The starting design was a 69-residue minibinder with three helices, set against a PRC-barrel domain-containing protein from Ktedonobacterales.

Target sequence: MQNNAAETRKWSEIKGLAAVSIDTGTKMGTINDFYFDEQSNTIRAFLIKTGLFGHRVLLASSIHSVGADAITFAHENMLIKEGDKKELSTLVMGHSLLAFRVLSESGNVVGTVGNILLDTSTPATMRIISFEMAGGLLENISKRFSVFAADQVTRYGQDVIVISDAAAQDLNKGKS

Starting binder sequence: DDFDNLDDSDAKYFVQDFVEEEGLNDDDDEKREARRFLRRFVRRQRRRGQRKNFKRNFRRAYRRYRRRR

The binder gathered around F53, an aromatic residue in a target loop, touching it with D2, F3, L6, D10, F14, L38 and F54. Along the binder's first helix, Y13 lay against target L47, H55, E82 and M93, while Q16 and E20 reached target H95. Every structure and binding outcome here came from computation rather than measurement. Each design was made from the best one so far, called the reference, and all changes were to the binder.

## Design 1: D2E

After D2E, the binder showed a predicted gain in affinity over the start. In the binder's opening loop, aspartate had touched target F53 and hydrogen-bonded to the backbone of G54. Glutamate kept both contacts, added bonds to the target backbone at L52 and F53, and rested against G51 and L52. Its extra methylene may have placed the carboxylate better. This became the reference.

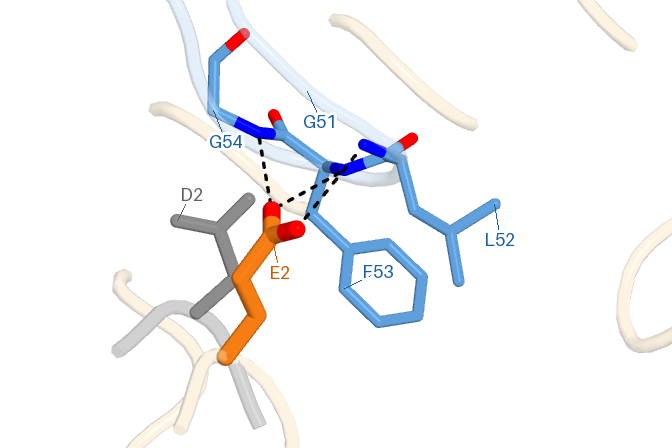
D2E beside target G51, L52, F53 and G54, with the old side chain gray, the new one orange and target residues blue. Here and below, any dashes link polar atoms that lie close in one sampled model; only those that persist from model to model count as bonds in the text.

## Design 2: E2R

Where E2R was made, predicted affinity fell sharply, and no reliable bound arrangement emerged. Arginine cannot accept hydrogen bonds from backbone amides as a carboxylate does, which probably cost it glutamate's hold on the target loop. E2 stayed.

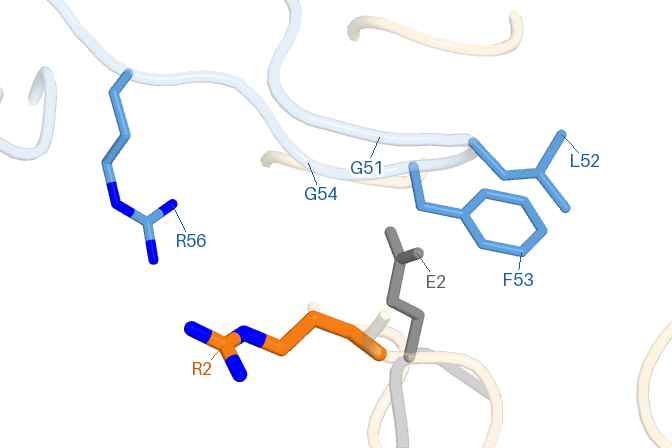
E2R beside target G51 to G54 and R56.

## Design 3: E2D and F3Y

The computed affinity with E2D and F3Y was far lower than the reference's. Binder F3 had lain against target L52 and F53, but the variant could not be placed confidently. Shortening the acid and adding a hydroxyl to a nonpolar contact could both have contributed. Neither change was kept.

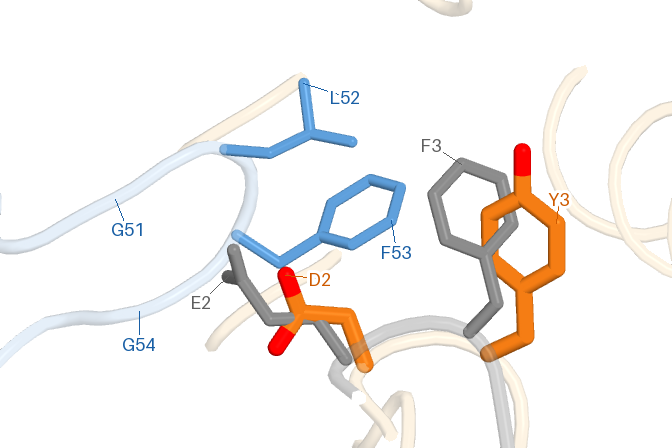
E2D and F3Y beside target G51 to G54.

## Design 4: D7W

The D7W variant, modelled with the target, was seemingly a much weaker binder. D7, in the binder's opening loop, had made no consistent target contact, and the variant had no dependable pose, so contacts did not explain the loss. Aspartate was retained.

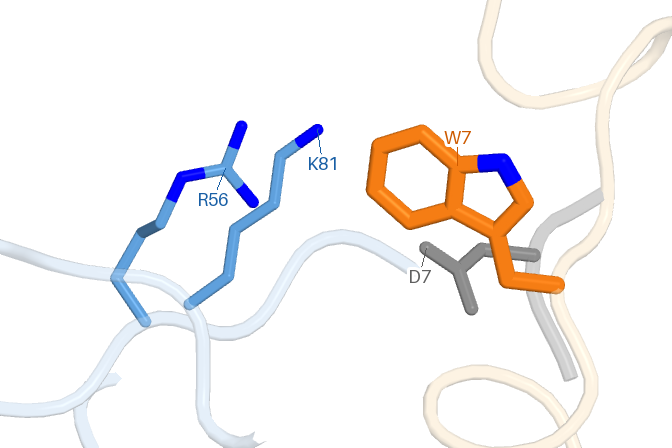
D7W with target R56 and K81.

## Design 5: E2F and F54I

Pairing E2F with F54I brought a large predicted loss in affinity and left the binder's placement uncertain. One change removed the carboxylate bonded to the target loop; the other removed a third-helix ring that had touched target L52 and F53. Their effects could not be separated, and both were dropped.

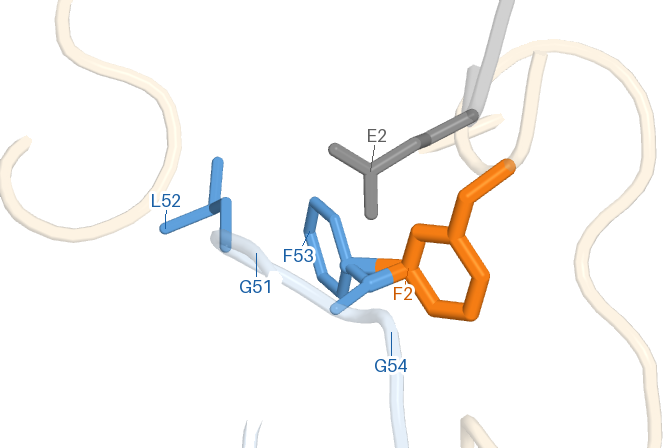
E2F beside target G51 to G54.

## Design 6: E2Q and F54V

With E2Q and F54V, the verdict on predicted binding was that it worsened. Glutamine kept the backbone bonds to target L52 and F53 but lost G51 and G54. Valine reached target L52 but no longer F53, although binder L38 gained contact with that ring. Either change may have loosened the fit, and the reference stood.

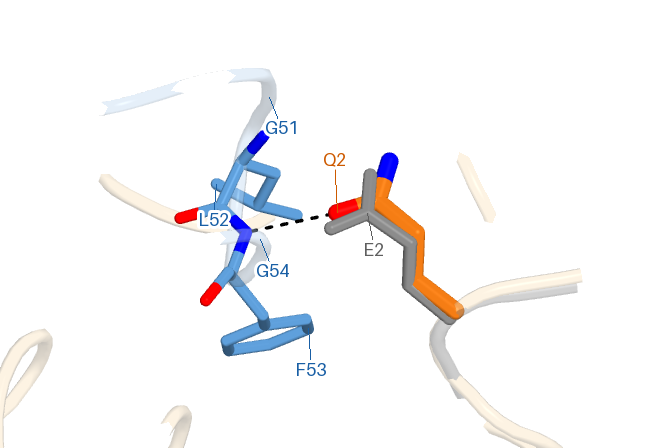
E2Q beside target G51 to G54.

## Design 7: L6W

After L6W, the binder showed a large loss in predicted affinity. Leucine in the opening loop had rested on target F53, whereas the variant yielded no trustworthy complex. The bulky indole may not have fitted among the side chains surrounding that ring. L6 remained.

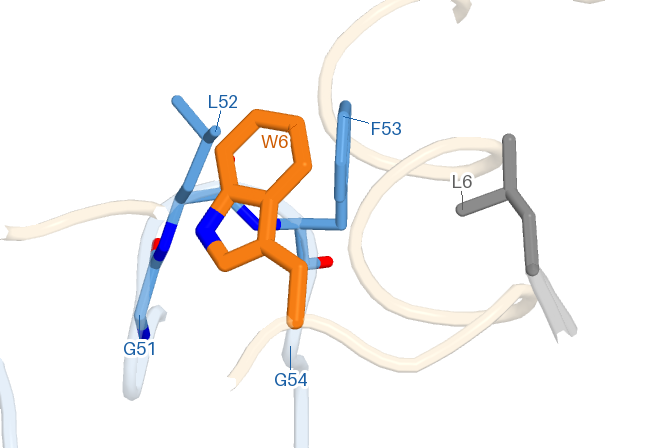
L6W, laid onto the earlier design's pose, beside target G51 to G54.

## Design 8: Y13V

Where Y13V was made, predicted affinity was roughly preserved. Valine still touched target L47 and H55 but gave up M93 and the hydrogen bonds to Y35 and E82. Elsewhere on the first helix, binder S9 and D10 formed new hydrogen bonds to target H55, and binder D17 a salt bridge to target K49, though D10 lost its contacts with target G54 and the H55 backbone. The gains may have offset the losses. The reference kept tyrosine.

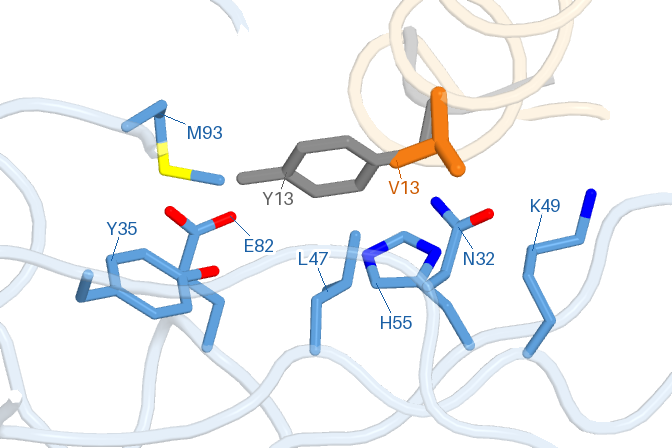
Y13V among target N32, Y35, L47, K49, H55, E82 and M93.

## Design 9: L38F

The L38F variant's computed affinity was far below the reference's. Leucine on the second helix had only grazed target F53, and phenylalanine packed against it. However, binder F3 lost target L52, and binder D10 lost target G54 and its bond to the H55 backbone. The larger ring may have displaced its neighbours, and it was not kept.

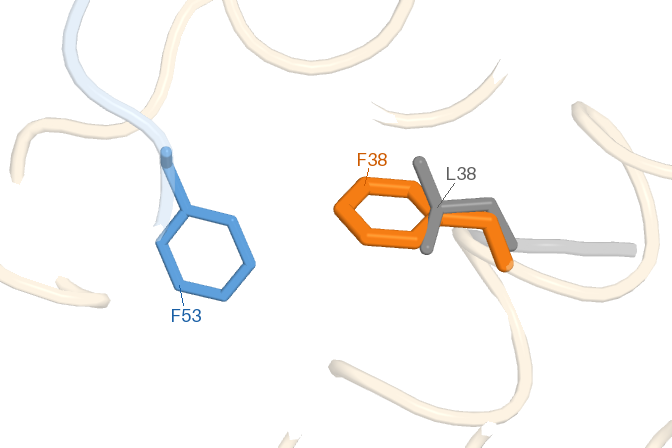
L38F beside target F53.

## Design 10: Q16R and D26P

Modelled in complex, the variant carrying Q16R and D26P was seemingly a stronger binder. Glutamine on the first helix had only brushed target H95; arginine lay against it and formed a salt bridge with target D33. At binder loop position 26, proline lost aspartate's marginal contact with H95. Binder E20 gained a hydrogen bond to that histidine, while E2 stopped packing against target F53. The salt bridge was a plausible cause, though neither change was tested alone. Both entered the reference.

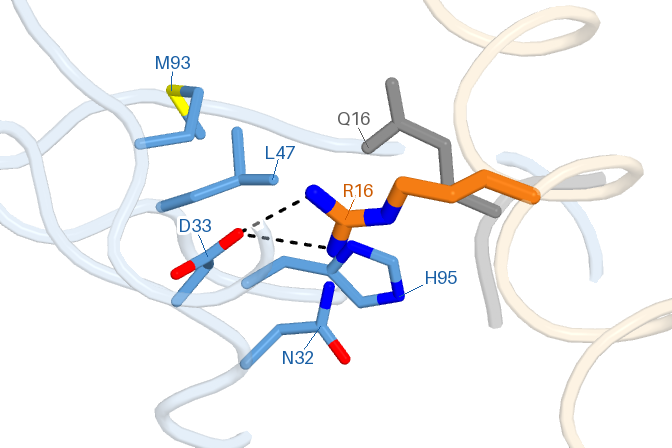
Q16R among target N32, D33, L47, M93 and H95.

## Design 11: E20D

E20D registered as about neutral for predicted affinity. The shorter acid on the first helix kept the hydrogen bond to target H95 and also packed against it, suggesting that either length could serve. The reference retained E20.

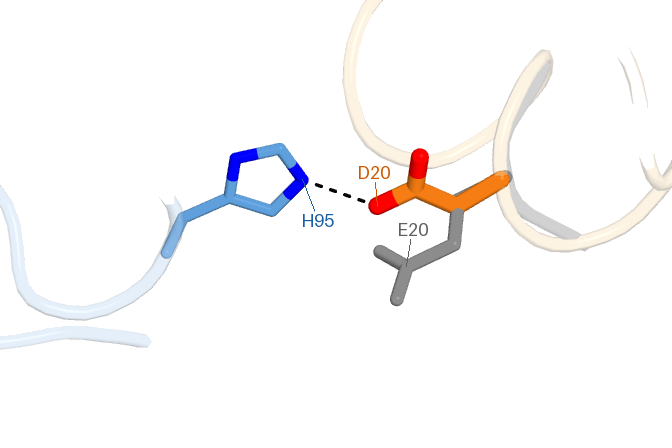
E20D beside target H95.

## Design 12: L6M and L38F

With L6M and L38F together, predicted binding improved. Methionine kept leucine's contact with target F53, phenylalanine made fuller contact with that ring, and binder E2 packed against it again. Binder S9 exchanged a hydrogen bond to target E82 for packing.

L38F alone had fared badly, so flexible methionine may have made room for it. The background now also held R16 and P26, however, and L6M was never tried alone. Both changes were carried forward.

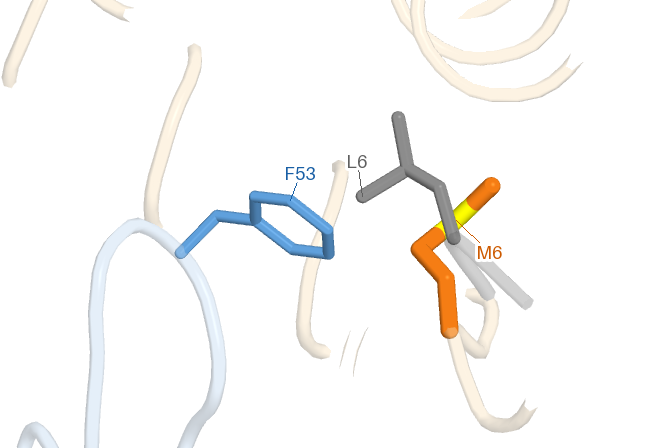
L6M beside target F53.

## Design 13: E2R and F3Y

After E2R and F3Y, the binder showed a steep drop in predicted affinity. Arginine lost glutamate's backbone bonds and scarcely reached target F53, while tyrosine kept F53 but lost L52. A new contact between binder D7 and target K81 apparently could not compensate. The result echoed E2R alone, and the pair was discarded.

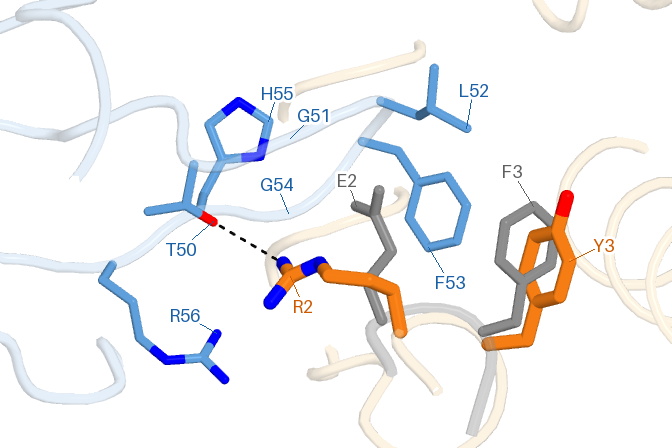
E2R and F3Y beside target T50 to R56.

## Design 14: Y13I

Where Y13I was made, predicted affinity fell a long way. Isoleucine kept target L47 and H55 but lost E82 and M93. Binder E2, S9 and D10 also lost packing contacts, although R16 gained a hydrogen bond to target N32. The new bonds to target H55 and K49 seen with valine did not appear, which may explain the contrast, though the two were tested in different references. Y13 stayed.

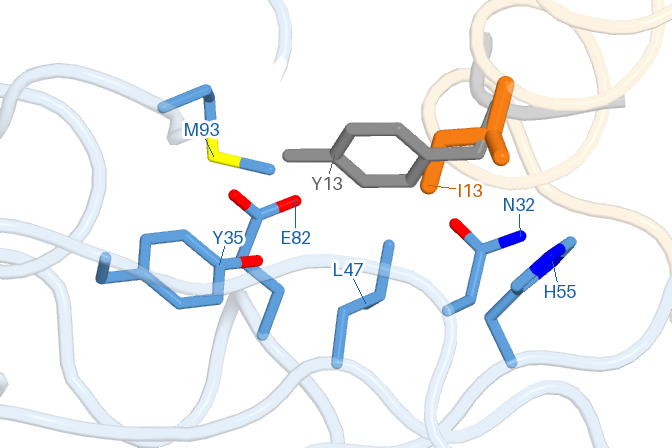
Y13I among target N32, Y35, L47, H55, E82 and M93.

## Design 15: R16N

The R16N variant's expected affinity was far lower than the reference's. Short, neutral asparagine lost the salt bridge to target D33 and hardly reached H95. Binder S9 and Y13 also stopped packing against target E82, and binder D10 against target G54. This suggested that arginine's charge and reach helped seat the first helix, and it was retained.

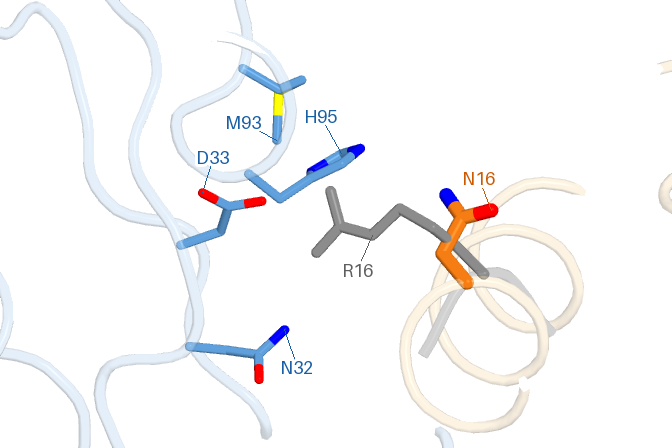
R16N among target N32, D33, M93 and H95.

## Design 16: E2D and S9D

The variant with E2D and S9D was modelled as a weaker binder. Aspartate at position 2 kept the backbone bonds but no longer packed against target L52. On the first helix, serine had touched target E82, and its replacement put a negative charge near that acid, probably causing repulsion. The reference was unchanged.

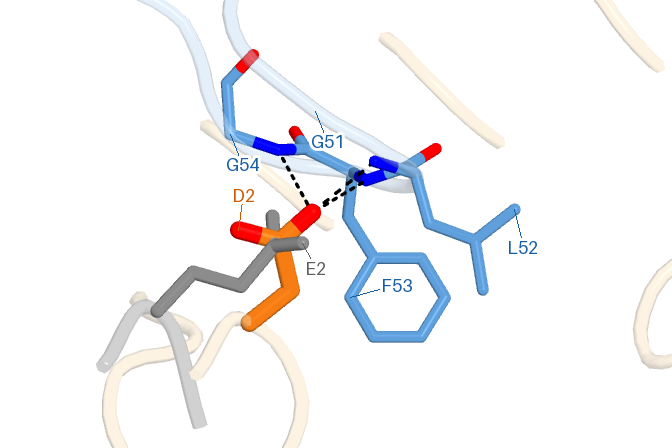
E2D beside target G51 to G54.

## Design 17: E2D

E2D alone made little difference to predicted affinity. Aspartate again lost packing against target L52 while keeping the backbone bonds, which pointed to S9D as the likely liability in the preceding pair. The starting aspartate had bonded only to target G54, so the value of glutamate's length seemed to depend on its surroundings. E2 was kept.

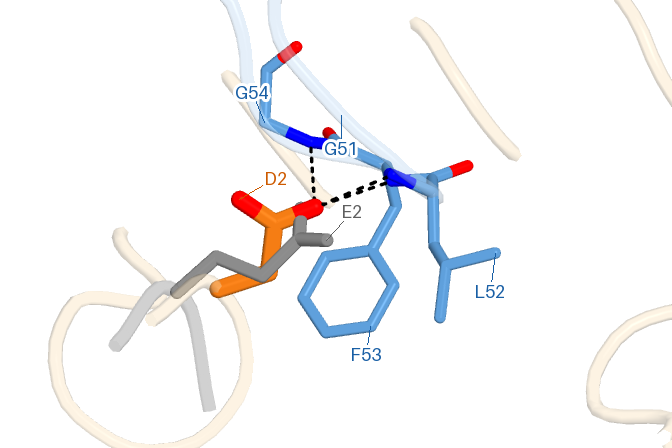
E2D with target G51, L52, F53 and G54.

## The resulting binder

The best overall was design 12, which carried D2E, L6M, Q16R, D26P and L38F. Its predicted binding was far better than the start's, and its interface was modelled with confidence.

Final binder sequence: DEFDNMDDSDAKYFVRDFVEEEGLNPDDDEKREARRFFRRFVRRQRRRGQRKNFKRNFRRAYRRYRRRR

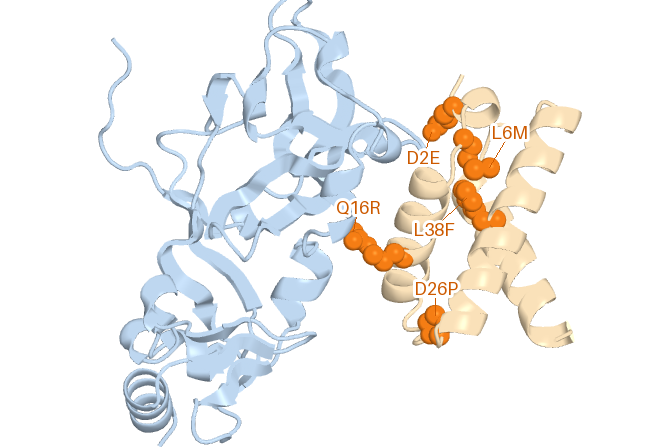
The whole final complex, with the target pale blue, the binder pale orange and side chains that differ from the start as orange spheres.

The predictions favored a binder that held the target's G51 to G54 loop in two ways. An acid at binder position 2 bonded to its backbone, with glutamate the safer choice, while nonpolar F3, M6, F14, F38, V42 and F54 enclosed target F53. Binder F38 was favored only in a design that also carried M6.

Along the first helix, they favored tyrosine at 13 against target L47, H55, E82 and M93, arginine at 16 beside target D33, and either acid at 20 for target H95. Binder D10, K12 and D17 added polar links to target H55, E82 and N32, respectively.

They disfavored arginine at binder position 2, tryptophan at 6 or 7, isoleucine at 13, asparagine at 16 and probably an acid at 9. Tyrosine at 3 and smaller side chains at 54 also warranted caution, though these were tested only alongside other changes.